The target is a PIN domain-containing protein, or possibly one domain of it. Its site is largely helical, with aromatic and aliphatic side chains alongside polar and charged ones, and includes a short stretch of loop.

Target sequence: MDILLDTHAFLWLTYDAPELSEQAKILFRDVNNNIYFSVVSAWEISVKYQLGKLPLPKLPMDFIEEQRNIYNITTLDLNESSIRYLLTLPNYHKDPFDRMLICQALTHDLTLLTTDSFIRQYPVKTIW

The binder is a 74-residue minibinder that meets this site with two helices.

Starting sequence: GEEEEEEKKEELLRLYDQFEETMDELMDLAEERAEAAEEGGEESEEEIARLDREIDRDIRQLLQLMRQQMAVLQ

A model of the two together, with the target as the first chain:
């Protein structure tokens, strides 16, 4: 399965948080799954860190690189084709980071690992 | 020093504000394009062409903002 992490799923994985479902833990351990982390989520984490809303043990980009290496997570870059999906996306909520993740998942035919009930309203594959 | 760190924080937040504004503008342009497509005709074709140019510009701006925030974080 080709899986795109939402920002919270990535953070919960890095903290081994109790919010992480048993299915999500199984998905991370399965070597047949390809796990992706978006540059969009990296930006969101960096903004929250700078605002003092997200404590991290080191600078955001260093933290993210370290955790990606631990869990064999592939960086997903942003391109024009992904942004073009915004043109057809319903306006169910306003979070710009979430909307861009949905576009990337649609462009690359990825399954979003997320608990967000607003994201599940979009025509995108989700799992949790 | 502390002034340089505050300048980086302000620039990152400015880039985020611009990203949000450009996303909102892009969504408005997409809605206008859908309305023009429903109307049809030669005037609608010219309006769609104008809107497509503005949409392409905003898409490139979103990518540029992503690159700029990465440069600030380095």
């Amino acid at each position: 399965m080709d899986i795109l992490l939402d920002t919270h799923a990535f953070l919960w994985l890095t903290y081994d948080a109790p919010e992480l479902s048993e299915q999500a833990k199984i998905l991370f351990r399965d070597v047949n799954n390809n796990i992706y982390f978006s540059v969009v989520s990296a930006w969101e984490i960096s903004v929250k860190y700078q605002l003092g809303k997200l404590p991290l043990p080191k600078l955001p980009m260093d933290f993210i690189e370290e955790q990606r290496n631990i869990y064999n997570i592939t960086t997903l870059d942003l391109n024009e084709s992904s942004i073009r999906y915004l043109l057809t996306l319903p306006n169910y909520h306003k979070d710009p980071f979430d909307r861009m993740l949905i576009c990337q998942a649609l462009t690359h035919d990825l399954t979003l690992l997320t608990t967000d009930s607003f994201i599940r309203q979009y025509p995108v594959k989700t799992i949790w | 020093g502390e002034e340089e760190e505050e300048e980086k924080k302000e620039e990152l937040l400015r880039l985020y504000d611009q990203f949000e504004e450009t996303m909102d503008e892009l969504m408005d342009l997409a809605e206008e394009r859908a309305e023009a497509a429903e109307e049809g005709g030669e005037e609608s074709e010219e309006e769609i062409a104008r809107l497509d140019r503005e949409i392409d510009r905003d898409i490139r701006q979103l990518l540029q903002l992503m690159r700029q925030q990465m440069a600030v974080l380095q």

All structures and effects on binding described here come from computational prediction, not from measurements at the bench. Each trial mutates the best design so far, called the parent, and is compared with it.

Q: Met66, in binder helix 2, lies against the target's Val39, Val40, Trp43 and Leu78. Does Met66Lys reduce predicted binding?

A: No, it increases it, and the mutation is carried forward. Lys66 still touches Leu78, hydrogen-bonds to its backbone and forms a salt bridge with target Asp77. Pairing with this acidic loop residue probably outweighs the hydrophobic contacts given up.

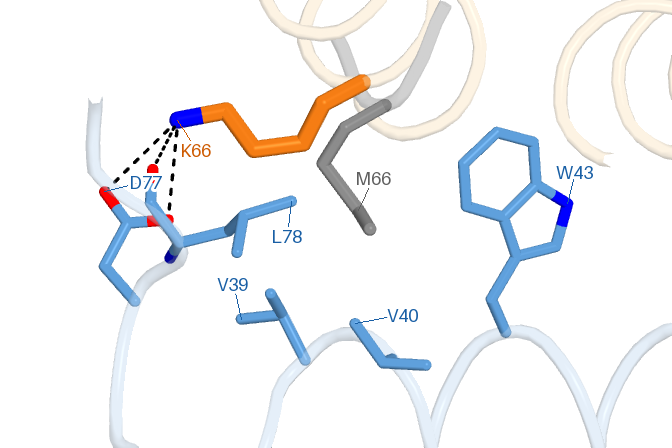
Met66Lys, with the old side chain in gray, the new one in orange, and target Val39, Val40, Trp43, Asp77 and Leu78 in blue. Only one of the repeated predictions is pictured each time, with dashes for its possible hydrogen bonds; the text counts only contacts that most of the models share.

Q: Gln69, in binder helix 2, rests against target Trp43. How does Gln69Ser rate in the prediction: helps, hurts, or neutral?

A: It helps, and joins the parent. Ser69 still meets Trp43, while binder Lys66 gains contact with target Val39 and loses its backbone hydrogen bond. A smaller side chain may let the helix settle more comfortably beside the bulky tryptophan.

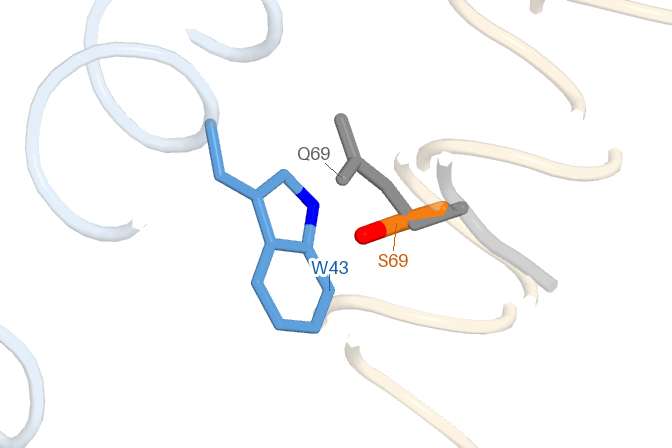
Gln69Ser beside target Trp43.

Q: Binder Met27, in helix 1, touches target Leu86, and binder Asp56, in helix 2, forms a salt bridge with target Arg84. Would Met27Phe + Asp56Tyr bind any differently from the parent?

A: Yes, far more weakly by prediction, so the parent stays. Phe27 trades Leu86 for target Asn91 and Arg99, Tyr56 only grazes target Glu80 and Arg84, and binder Phe19 and Glu20 lose target Pro96. The broken salt bridge is a plausible cause, but the two mutations cannot be judged separately.

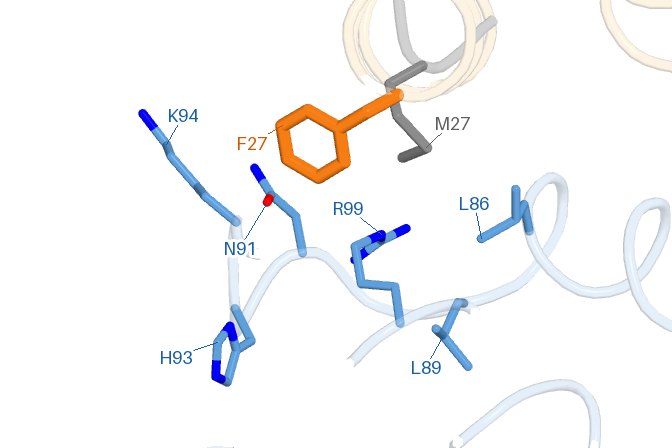
Met27Phe among target residues including Leu86, Asn91 and Arg99.

Q: Tyr16, in binder helix 1, sits against target Val47 and Phe97. Had the parent carried Tyr16Leu, would it hold the target more firmly?

A: No, the predicted hold is less firm, and tyrosine stays. Leu16 reaches the same residues, so the contacts alone do not explain the drop. A broad aromatic ring may fit against Phe97 better than a branched chain does.

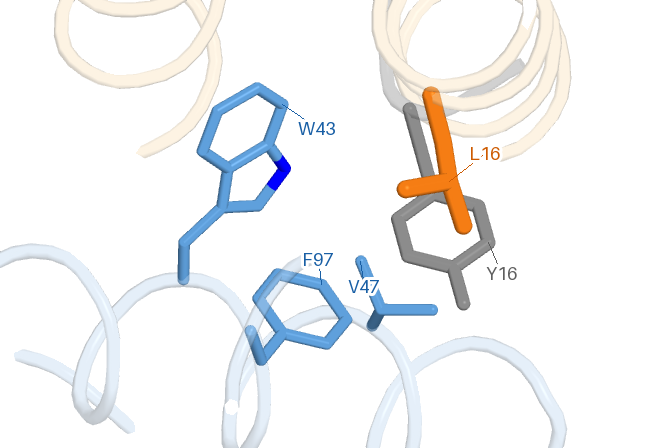
Tyr16Leu with target Trp43, Val47 and Phe97.

Q: Leu63, in binder helix 2, contacts target Asn79, Glu80 and Ile83. In which direction does Leu63Lys shift affinity?

A: Downward; predicted affinity drops sharply, and the mutation is discarded. Lys63 makes a salt bridge with Glu80 but gives up the leucine's packing. The charge pair apparently cannot replace a close nonpolar fit beside Ile83.

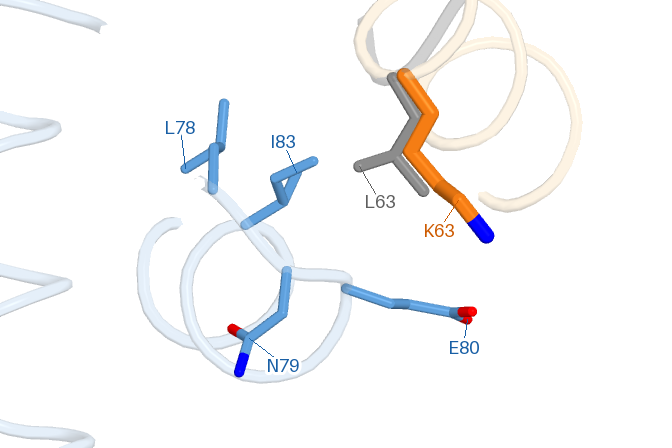
Leu63Lys with target Leu78, Asn79, Glu80 and Ile83.

Q: Glu25, in binder helix 1, has no lasting contact with the target. Does Glu25Asp sacrifice binding strength?

A: No, computed strength is about the same, and the parent is unchanged. Asp25 does not engage the target either. Shortening a side chain outside the interface while keeping its charge probably alters little.

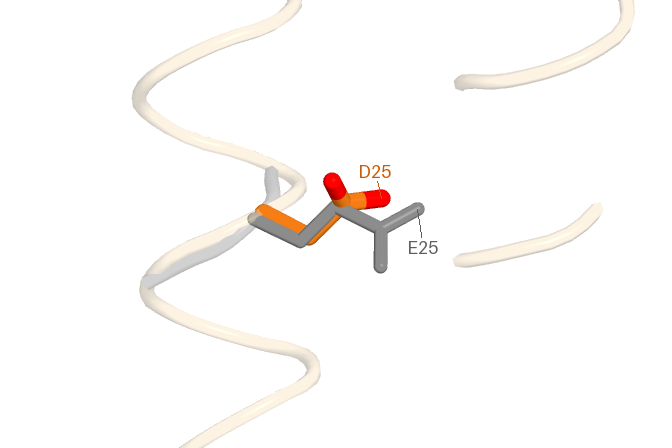
Glu25Asp, with no target residue near enough to draw.

Q: Leu73, near the end of binder helix 2, touches target Ser46 and Met61. Does Leu73Met reduce binding?

A: No, predicted binding holds, though without a gain the parent keeps leucine. Met73 retains both partners and also reaches target Trp43. The two similarly sized hydrophobic residues seem interchangeable here.

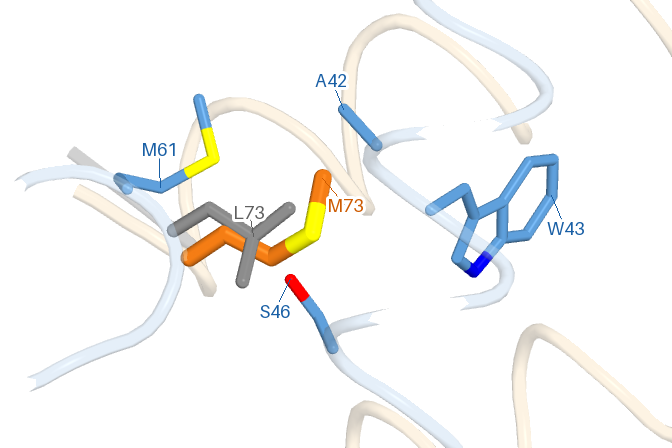
Leu73Met with target Ala42, Trp43, Ser46 and Met61.

Q: Leu12, in binder helix 1, lies against target Ser46 and Val47 in this parent. Does Leu12Asn help, hurt, or come out neutral?

A: It is neutral in the prediction and is not adopted. Asn12 hydrogen-bonds to target Trp43 and Gln50, while binder Leu15 and Phe19 pick up target Trp43 and Leu78, respectively. These gains may roughly balance the leucine's lost packing.

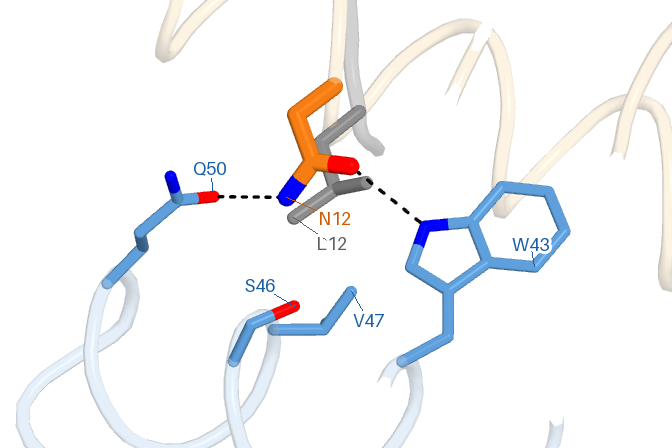
Leu12Asn with target Trp43, Ser46, Val47 and Gln50.

Q: Binder Met23, in helix 1, nestles against target Leu86, Pro96 and Met100, while binder Leu73, in helix 2, meets target Ser46 and Met61. Would Met23Tyr + Leu73Ala bind any differently from the parent?

A: Yes, more strongly as modelled, and both mutations are carried forward. Tyr23 keeps Leu86 and Pro96 and hydrogen-bonds to target Arg99, whereas Ala73 hardly reaches the leucine's partners. Binder Phe19 gains target Phe97 and Met100, binder Lys66 gains target Trp43, and binder Glu20 loses Pro96. Tyrosine's ring and hydroxyl plausibly suit a hydrophobic patch bordered by arginine, but neither mutation is tested alone, so the credit belongs to the pair.

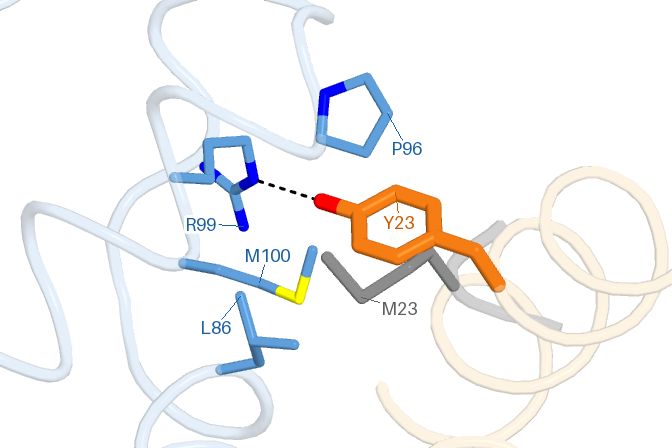
Met23Tyr with target Leu86, Pro96, Arg99 and Met100.

Q: Glu20, in binder helix 1, now makes no consistent target contact. With Glu20Tyr in place, would the binder hold on more firmly?

A: No, less firmly according to the prediction, so glutamate remains. Tyr20 reaches target Pro96 and Phe97, but binder Leu12 loses target Ser46 and binder Met70 loses target Val39. Accommodating the ring may shift the binder at a cost elsewhere.

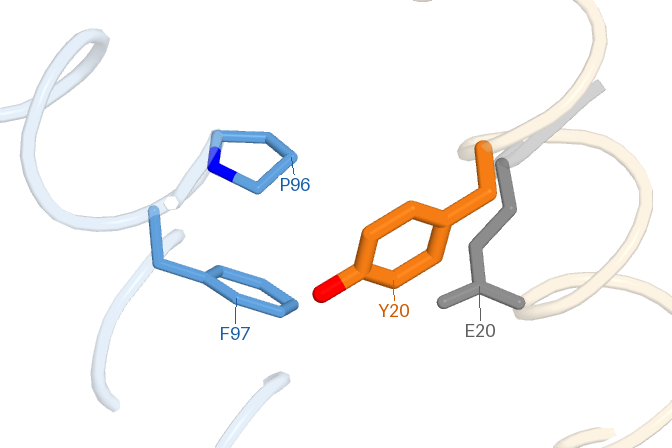
Glu20Tyr beside target Pro96 and Phe97.

Q: Leu13, in binder helix 1, leans on target Leu51. Which way does Leu13Met move affinity?

A: Downward; affinity is expected to drop, and the parent stands. Met13 touches target Val47 as well as Leu51, while binder Met70 loses target Val39. The local contacts do not explain the decline, though the more flexible methionine may cost more to hold in place.

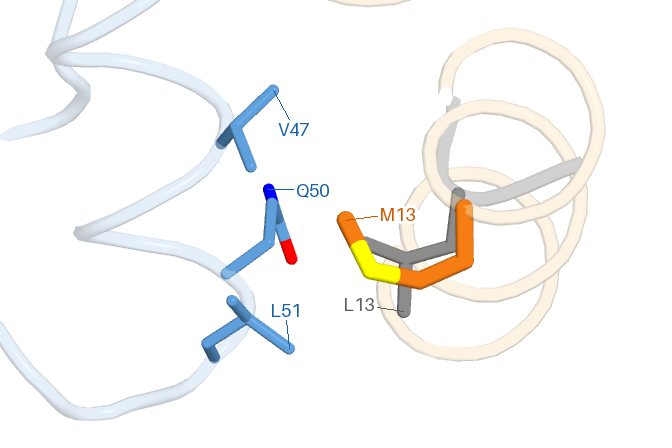
Leu13Met with target Val47, Gln50 and Leu51.

Q: Leu65, in binder helix 2, only brushes target Trp43. Does Leu65His sacrifice binding strength?

A: Yes, predicted strength falls, and leucine is retained. His65 makes similarly faint contact, while binder Leu12 and Met70 lose target Ser46 and Val39, respectively. The cause is unclear; histidine is more polar and favors helices less, so it may support the binder's own structure less well.

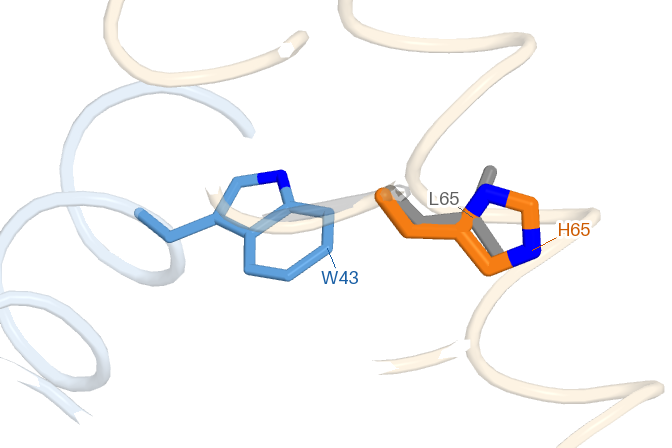
Leu65His near target Trp43.

Q: Back in helix 1, binder Leu13 still rests on target Leu51. Does Leu13Gln reduce binding?

A: Yes, it reduces modelled binding and is set aside. Gln13 scarcely meets Leu51, and the binder's Leu12, Phe19 and Leu63 lose the target's Ser46, Phe97 and Asn79, respectively. Together with the methionine trial, this suggests that leucine's shape matters as well as its hydrophobicity.

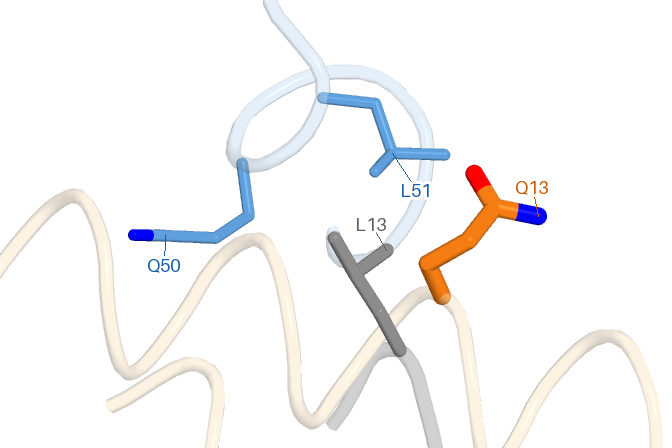
Leu13Gln with target Gln50 and Leu51.

Q: Lys66, in binder helix 2, runs along target Val39, Trp43 and Leu78 and forms a salt bridge with Asp77. How does Lys66Tyr rate: helps, hurts, or neutral?

A: It hurts predicted binding, so lysine stays. Tyr66 keeps the packing partners but replaces the salt bridge with a hydrogen bond to Asp77. Losses elsewhere include the hydrogen bond that binder Ser69 makes to Trp43 in this parent. Lysine has now outdone both methionine and tyrosine, which points to its positive charge as the likely advantage.

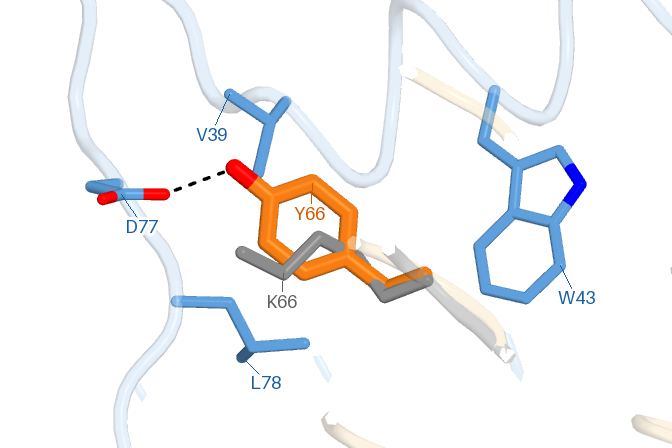
Lys66Tyr with target Val39, Trp43, Asp77 and Leu78.

Q: Glu42, in binder helix 2, has no regular partner on the target. Would Glu42Ala bind any differently from the parent?

A: No, essentially no differently in the prediction, and the parent is kept. Ala42 also stays clear of the target, which is probably why removing the charge matters little.

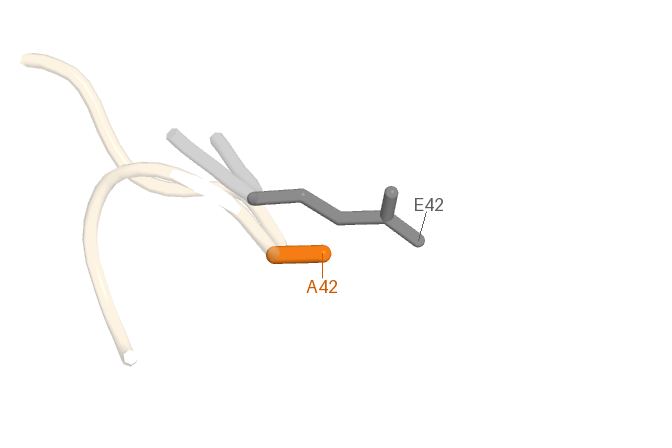
Glu42Ala, with no target residue close enough to show.

Q: Binder Tyr23, in helix 1, touches target Leu86 and Pro96 and hydrogen-bonds to Arg99. Binder Ser69, in helix 2, touches and hydrogen-bonds to target Trp43. Had the parent carried Tyr23Trp + Ser69Val, would it hold the target more firmly?

A: No, the predicted hold is far less firm, and neither mutation is kept. Trp23 lies against target Leu86, Pro96, Arg99 and Met100, and Val69 still meets Trp43, but neither retains the old hydrogen bond. Lost polar pairing or added bulk could be responsible, at either position or both.

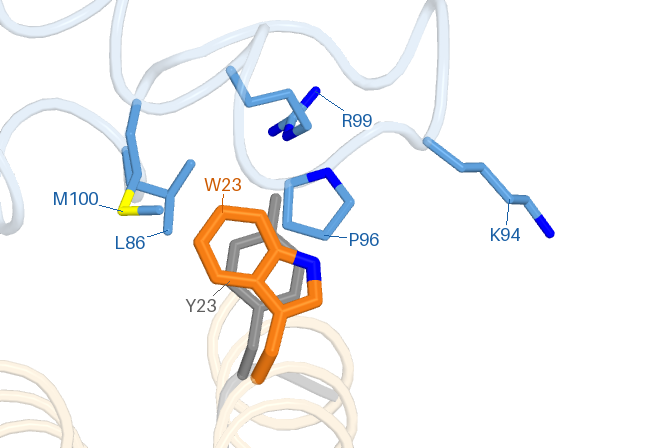
Tyr23Trp with target Leu86, Lys94, Pro96, Arg99 and Met100.

Q: Tyr16, in binder helix 1, still contacts target Val47 and Phe97. Now that the parent carries Tyr23 and Ala73, in which direction does Tyr16Leu shift affinity?

A: Downward; predicted affinity drops again, and tyrosine stays. This time Leu16 keeps only Val47, and binder Phe19 also loses Phe97, among other shifts along helix 1. The same outcome in two parents supports the inference that this spot prefers an aromatic ring.

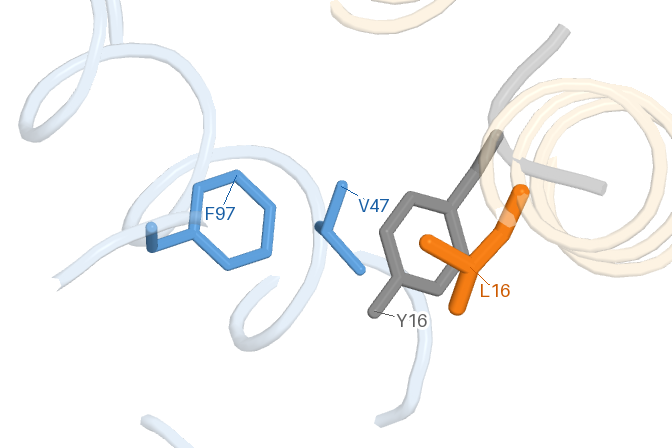
Tyr16Leu with target Val47 and Phe97.

The best design overall carries Met23Tyr + Met66Lys + Gln69Ser + Leu73Ala. It is predicted to bind far better than the starting design, and its interface is modelled with confidence.

Final sequence: GEEEEEEKKEELLRLYDQFEETYDELMDLAEERAEAAEEGGEESEEEIARLDREIDRDIRQLLQLKRQSMAVAQ

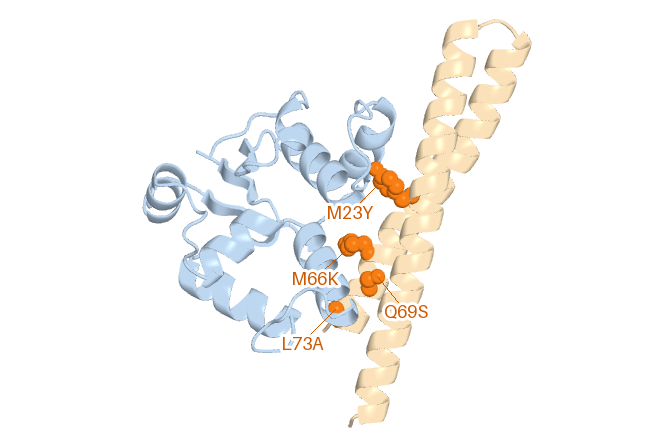
The whole final complex, with the target in pale blue, the binder in pale orange and the side chains that differ from the start as orange spheres.

On binder helix 1, the predictions favor leucine at 13 against target Leu51 and tyrosine at 16 against target Val47 and Phe97. Tyrosine at 23, favored together with alanine at 73, covers target Leu86 and Pro96 while hydrogen-bonding to Arg99. Binder Phe19 sits between these tyrosines against target Trp43, Pro96, Phe97 and Met100, though no trial tests it.

On binder helix 2, they favor hydrophobic leucine at 63 beside target Ile83, positively charged lysine at 66 facing target Asp77, and small, polar serine at 69 next to target Trp43. Aspartate at 56, opposite target Arg84, is probably worth keeping, although it is changed only as part of a pair. Binder positions 12, 25, 42 and 73 tolerate the substitutions tried.

The predictions argue most strongly against lysine at 63 and against the bulkier pairs at 27 and 56 or at 23 and 69, which remove polar links to the target. They also disfavor tyrosine at 20 and histidine at 65. Simply touching more of this target does not ensure better predicted binding; the favored design keeps its hydrophobic fit while offering matching partners to the target's charged and polar groups.